Substitutions in a minibinder against a Zunongwangia thioredoxin family protein

The target was a thioredoxin family protein from Zunongwangia.

Target sequence: MSKFGELVGSNVPVLIDFYTEWNEASVKMHPILRDVASAIGDKAKVIKIDVDKNTQLAEALRVKGLPTLMIYKRGEMMWRKSGEQNAEAILSRLEEYA

Starting minibinder: GDEDDEDDADELIRALASAIIEAFEEEDEADFDEDLRIFLMILFAEAGDGRFDEFLDFLFEQDPEKAAEIMRRLERLFANN

In silico complex, binder last:
Amino acid sequence: MSKFGELVGSNVPVLIDFYTEWNEASVKMHPILRDVASAIGDKAKVIKIDVDKNTQLAEALRVKGLPTLMIYKRGEMMWRKSGEQNAEAILSRLEEYA
Amino acid sequence: GDEDDEDDADELIRALASAIIEAFEEEDEADFDEDLRIFLMILFAEAGDGRFDEFLDFLFEQDPEKAAEIMRRLERLFANN
């Protein structure tokens, strides 16, 4: 495993929420992801990326609808979905990859 | 591959370099280190291990002084993991 892979590799899945503060469905995800983070604990990481501050990155990743959720593990995208998700659906996915 | 495939990877790498430089300018040290790890994770997952040198090239092209500082941060992160 390269040093780069070791730096960014994670033993647990990493959930990324691509959001904006102006999108209502995206804003609704904030408390949902807080509940997810509380329930999953150390079994996963929950990260948020503001699309308005990262427009080129969102375009390069083909983020079209908001929110868009992605799960990465050990340097691979494991799952991706656009649109509002509930905490139970997200937790089920994270447990599957944990 | 075709130029379209390489153009997509170049677009992502440039976007990541730009995002990292902007975060370095705007964020406190702790927030930046966290964002740096996330952006590099995306680079690895989407462009692979072999594109890290190209990412560095774009970073230094965009802002050589900030790139040098960011490299020092990377060395610290590699040491601490």

All structures and changes in binding described here were predicted by computer, and none was measured experimentally.

Trial 1. The starting binder received F44Y and N81Q together. F44, in helix 2, lay against target F4, G5, V8 and G75, while the C-terminal N81 only grazed target E6 and L7. The pair outperformed the start in silico and was carried forward. Y44 kept the same partners, and Q81 rested against target E6 and L7 and hydrogen bonded to the backbone of K3 and L7. Glutamine's longer reach may have helped, but neither substitution was tested alone.

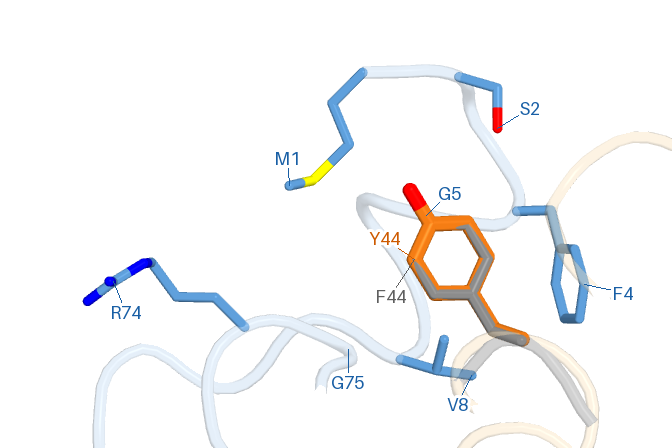
F44Y near target F4, G5, V8 and G75, with the old side chain gray, the new one orange and target residues blue. Dashes in these pictures mark polar contacts in a single prediction; a bond that most other predictions lack is treated as absent in the text.

Trial 2. D49Y replaced an aspartate in binder helix 3 that hydrogen bonded to target S2. The variant ranked lower than the best design so far and was dropped. Y49 leaned on target F4 and made no bond to S2, suggesting that the added aromatic contact did not repay the loss of the polar one.

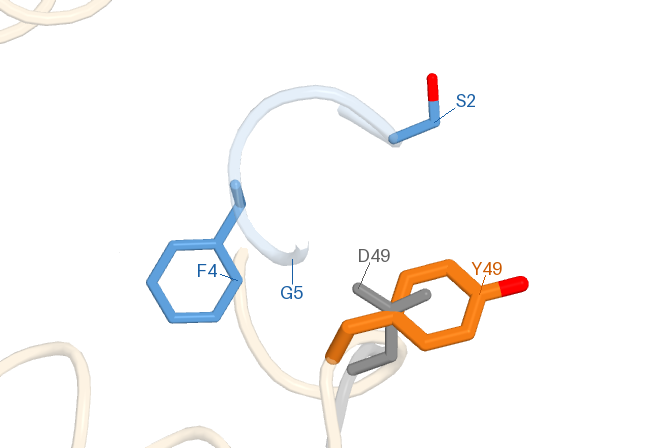
D49Y beside target S2, F4 and G5.

Trial 3. Q81Y exchanged the binder's terminal glutamine, which bonded to the target backbone at K3 and L7 and touched E6 and L7. This was predicted to be deleterious, so Q81 stayed. Tyrosine still met E6 and L7, but the hydrogen bonds were gone. A flexible amide probably suited those backbone groups better than a rigid ring.

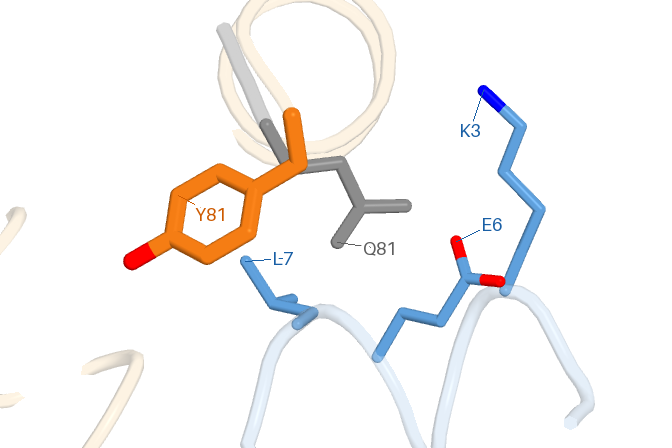
Q81Y with target K3, E6 and L7.

Trial 4. I38V removed a carbon from a binder helix 2 side chain that contacted I47 in a target strand. The substitution was predicted to be neutral and was not adopted. Valine still reached I47, so either branched hydrophobic residue appeared adequate here.

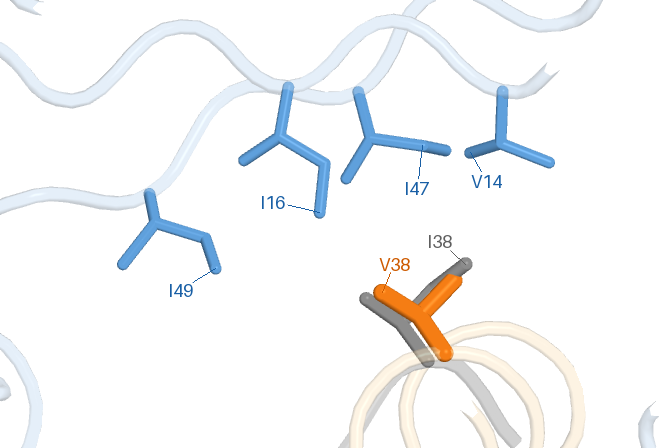
I38V among target V14, I16, I47 and I49.

Trial 5. L40F put an aromatic ring in place of a binder helix 2 leucine that sat against target F4. It underperformed in silico by a wide margin and was discarded. The complex could not be modelled with confidence, leaving no new contacts to interpret. One possibility is that the space beside F4 could not take the broader side chain.

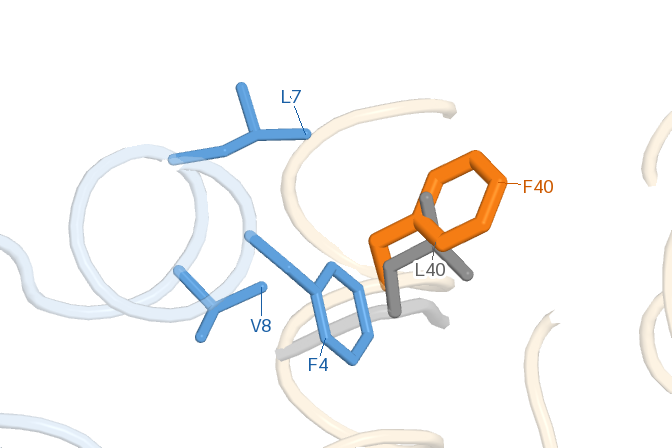
L40F near target F4, L7 and V8.

Trial 6. In binder helix 1, S18V replaced a serine that only brushed target Q56. This variant ranked higher and became the best design so far. V18 made fuller contact with Q56, and its methyl groups plausibly covered the nonpolar stem of that glutamine better than serine could. Even a polar target residue can offer carbon surface for packing.

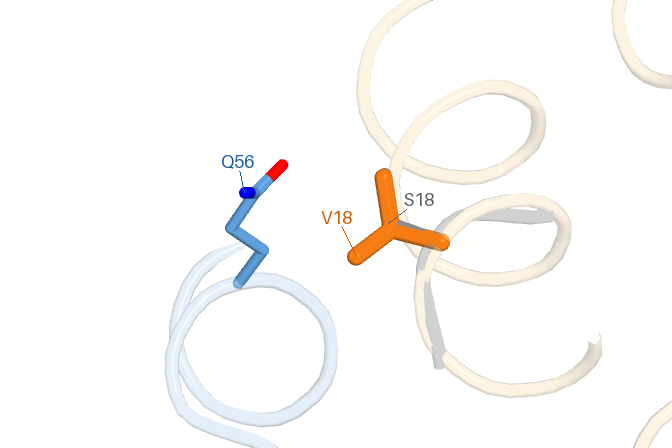
S18V next to target Q56.

Trial 7. L16T and D49N were combined. Binder L16, in helix 1, touched target L57, and binder D49 hydrogen bonded to target S2. The ranking was essentially unchanged, and neither was kept. N49 preserved the bond, whereas T16 scarcely reached L57. Elsewhere, binder M41 and E46 gained packing with target V8 and Y72, respectively, while binder L43 lost target F4 and binder F78 lost target K3. The hydrogen bond at position 49 may matter more than the charge, although opposing effects could have cancelled.

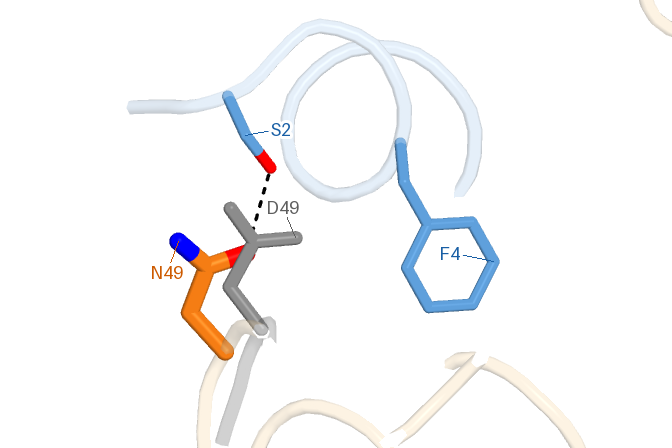
D49N beside target S2 and F4.

Trial 8. M41A shortened a binder helix 2 methionine that extended to V14 and Y72 on the target's strands. It was predicted to destabilize the complex severely, and M41 was retained. Alanine touched target V8 but neither strand residue, and a new backbone hydrogen bond between binder A45 and target G75 did not compensate. The long side chain probably filled a hydrophobic space that alanine left empty.

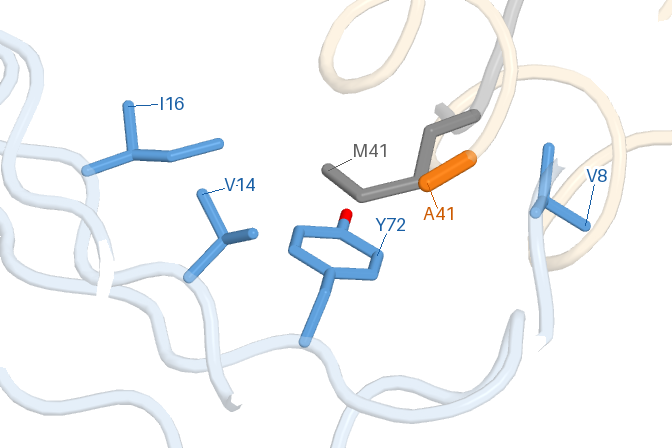
M41A among target V8, V14, I16 and Y72.

Trial 9. Y44L swapped the binder ring lying against target F4, G5, V8 and G75 for an aliphatic side chain. The design ranked far lower and was set aside. No reliable binding pose emerged. Since both phenylalanine and tyrosine had been accommodated, the site likely favored a flat ring, which can lie close to the backbone exposed at glycines.

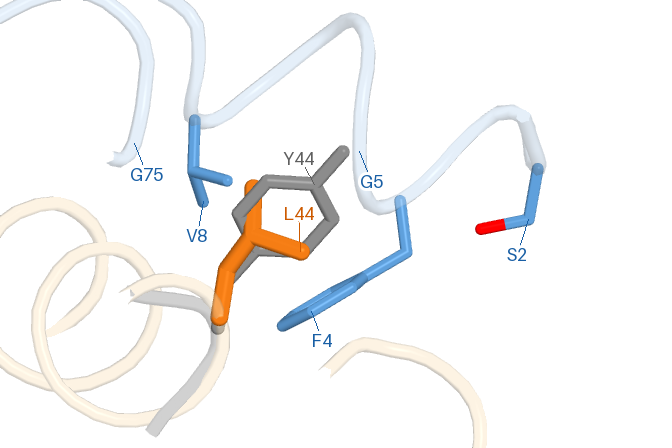
Y44L with target F4, G5, V8 and G75.

Trial 10. F78W enlarged a ring in binder helix 4 that contacted target K3, F4 and L7. In silico it performed on a par with the best design so far, which kept F78. Tryptophan stayed against L7 and hydrogen bonded to the backbone of K3, but gave up packing with K3 and F4. The gain and the losses may have roughly balanced.

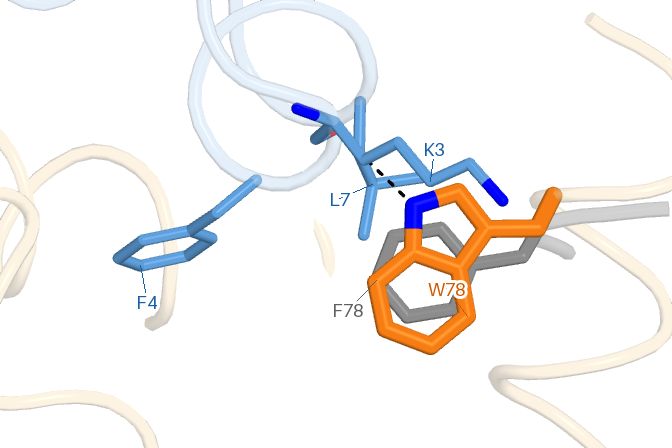
F78W near target K3, F4 and L7.

Trial 11. I38Y and F78Y introduced tyrosines where binder I38 met target I47 and binder F78 met target K3, F4 and L7. Together they were predicted to be strongly deleterious, and both were dropped. The binder's placement was too uncertain to assign contacts. Crowding at position 38 was a plausible cause, given that position 78 had tolerated tryptophan, but the trial did not separate the two.

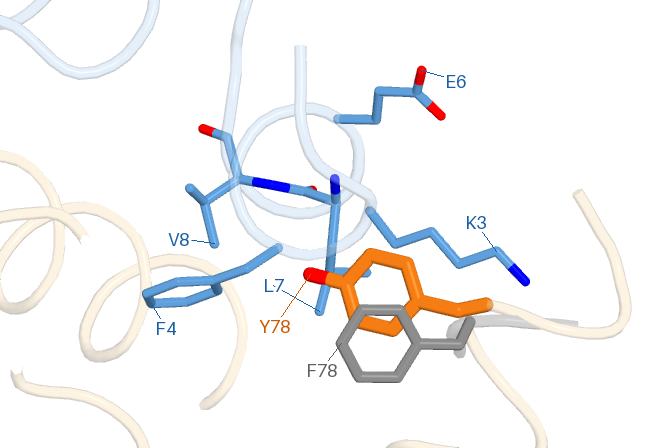
F78Y, laid onto the earlier design's pose, near target K3, F4 and L7.

Trial 12. E11L was paired with Q81R. Binder E11, in helix 1, touched target A60 and formed a salt bridge with R62, though it also lay near the target's like-charged E59. Binder Q81 bonded to the target backbone at K3 and L7. The pair underperformed in silico and was not kept. L11 had only marginal contact with target A60, as did R81 with target E6. Losing the polar interactions probably outweighed any relief of charge repulsion, with each substitution's share unknown.

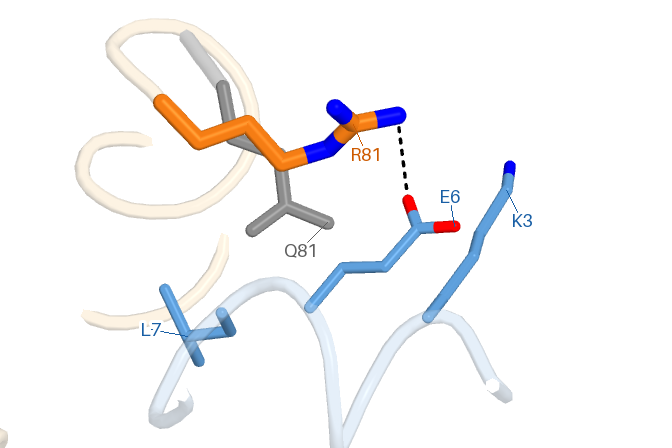
Q81R beside target K3, E6 and L7.

Trial 13. L43Y changed another binder helix 2 leucine in contact with target F4. A much lower ranking followed, so the leucine remained. Y43 still touched F4, and binder L40 gained target V8. However, binder E11 lost its salt bridge to target R62, binder I42 lost target Y72, and binder F78 lost target K3. Such scattered changes suggested that the larger residue had shifted the way the binder sat.

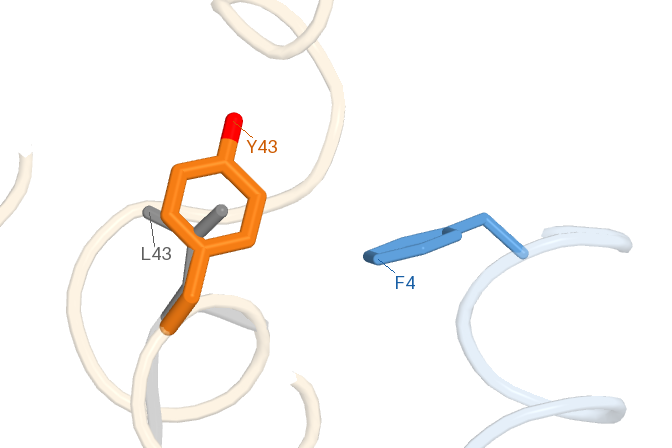
L43Y next to target F4.

Trial 14. A45S added a hydroxyl to a binder helix 2 alanine nestled against target Y72, G75 and E76. The substitution was predicted to destabilize the complex and was rejected. S45 kept the Y72 contact, formed a backbone-to-backbone hydrogen bond with G75, and bonded through its side chain to the target backbone at G75 and M77. These contacts did not readily explain the result. Burying a hydroxyl means stripping away its water, which may have cost more than the new bonds returned.

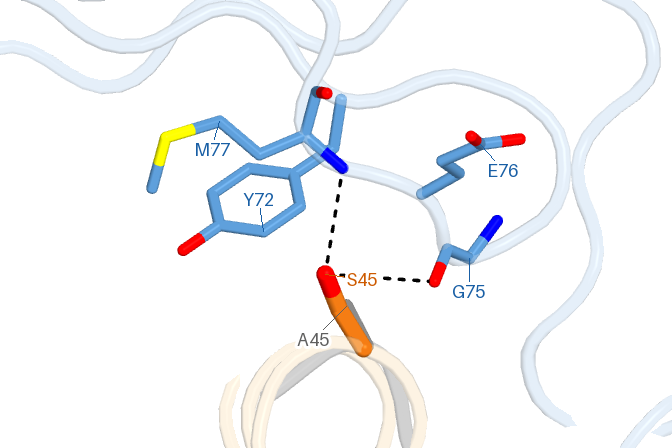
A45S among target Y72, G75, E76 and M77.

Trial 15. L12Q and A19E both altered binder helix 1, where L12 rested on target A60 and L61 and A19 lay just within reach of target N54. This combination fell far down the ranking and was abandoned. It yielded no dependable model of the complex. A polar amide may have been ill suited to the hydrophobic A60 and L61 patch, although the new charge at position 19 could also have been responsible.

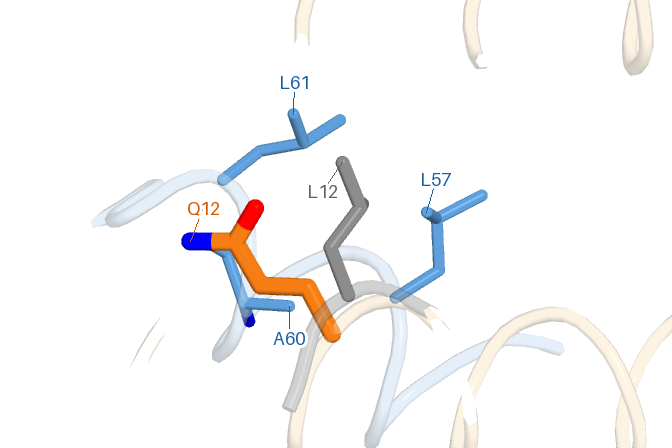
L12Q, laid onto the earlier design's pose, with target L57, A60 and L61.

Trial 16. L40E placed a carboxylate where the binder's leucine adjoined target F4. The predicted effect was a large destabilization, and L40 was again retained. The pose was uncertain, but burying a charge against a nonpolar surface is generally costly. Taken with L40F, this suggested that the position needed leucine's shape as well as its hydrophobicity.

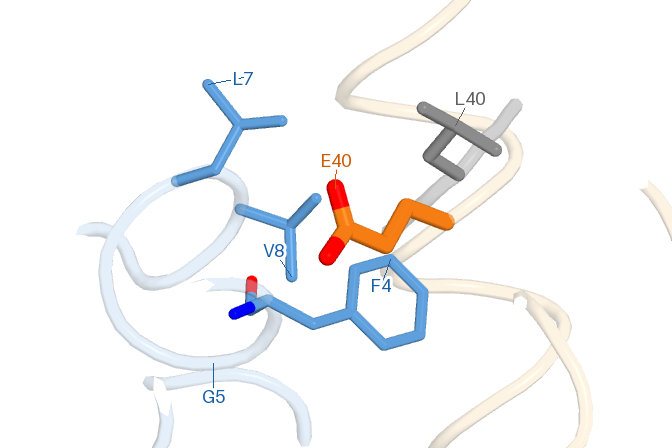
L40E, laid onto the earlier design's pose, near target F4, G5, L7 and V8.

Trial 17. A19S modified the binder helix 1 alanine that made only glancing contact with target N54. It was predicted to be beneficial and was carried forward. S19 hydrogen bonded to N54, the likely source of the gain. The same exchange had ranked lower at position 45, perhaps because that alanine was already closely packed, whereas this one had room and a polar side chain nearby.

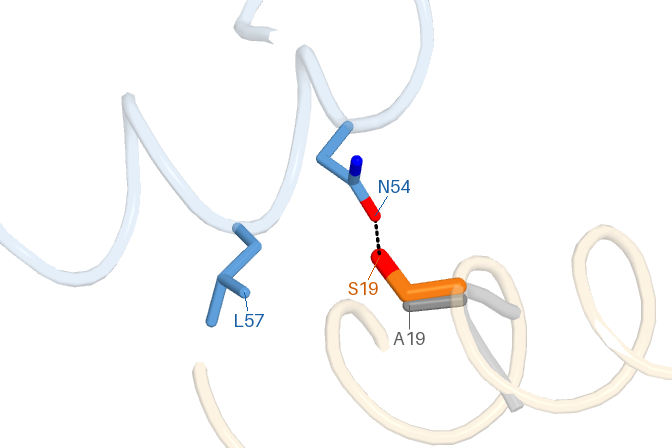
A19S beside target N54 and L57.

Trial 18. M41Q and D49E were made together, at the binder methionine touching target V14 and Y72 and the binder aspartate bonded to target S2. The variant heavily underperformed the best design so far in silico, and neither substitution was adopted. Its position on the target could not be established. In light of M41A, weaker hydrophobic packing at position 41 was a reasonable explanation, though the longer acid at position 49 may have contributed.

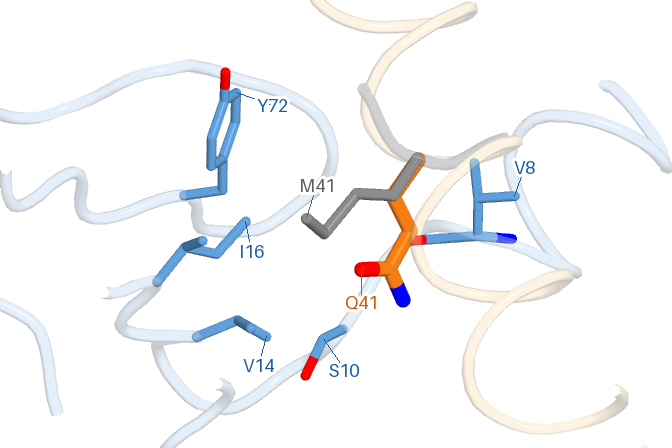
M41Q, laid onto the earlier design's pose, among target V8, V14, I16 and Y72.

The best design overall came from trial 17. It carried S18V, A19S, F44Y and N81Q, ranked far higher than the start, and had a confidently predicted interface.

Final minibinder: GDEDDEDDADELIRALAVSIIEAFEEEDEADFDEDLRIFLMILYAEAGDGRFDEFLDFLFEQDPEKAAEIMRRLERLFANQ

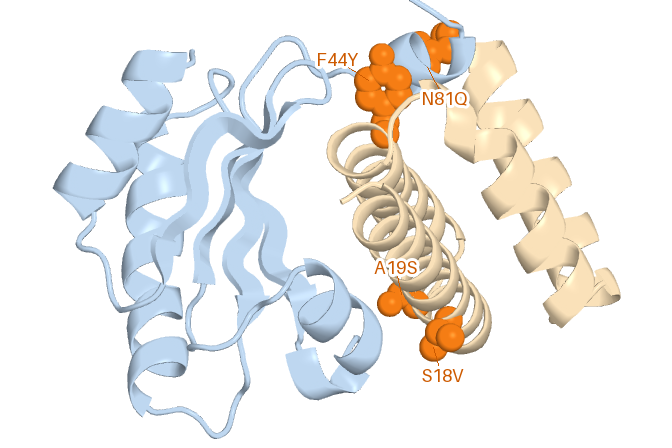
The final complex, with the target pale blue, the binder pale orange and side chains that differ from the start as orange spheres.

The predictions favored a binder whose helix 2 laid closely fitted hydrophobic side chains over target F4 and the strand residues V14, I16, I47 and Y72. On the binder, this meant leucines at 40 and 43, a long nonpolar methionine at 41, an aromatic ring at 44 and a small alanine at 45. Position 38 accepted isoleucine or valine, and position 78 in helix 4 accepted phenylalanine or tryptophan. Binder I42 and E46 also contacted target L61 and Y72, but were never varied.

Around this core, the predicted gains came from modest changes: valine at 18 near target Q56, serine at 19 bonded to target N54, and tyrosine at 44 together with glutamine at 81. Some of these outer contacts were less certain, since the final model did not retain the V18 packing or the Q81 hydrogen bonds. The predictions were also consistent with keeping a short hydrogen-bonding residue at 49 for target S2, an acid at 11 for target R62 and leucine at 12 for target A60, although the last two were changed only in pairs.

The predictions disfavored the aromatic replacements tried at binder positions 40, 43, 49 and 81, a negative charge at 40, truncation at 41, loss of the ring at 44 and a hydroxyl at 45. Extra bulk or extra hydrogen bonds did not by themselves raise predicted affinity, and every design that ranked higher preserved the fit of the hydrophobic core.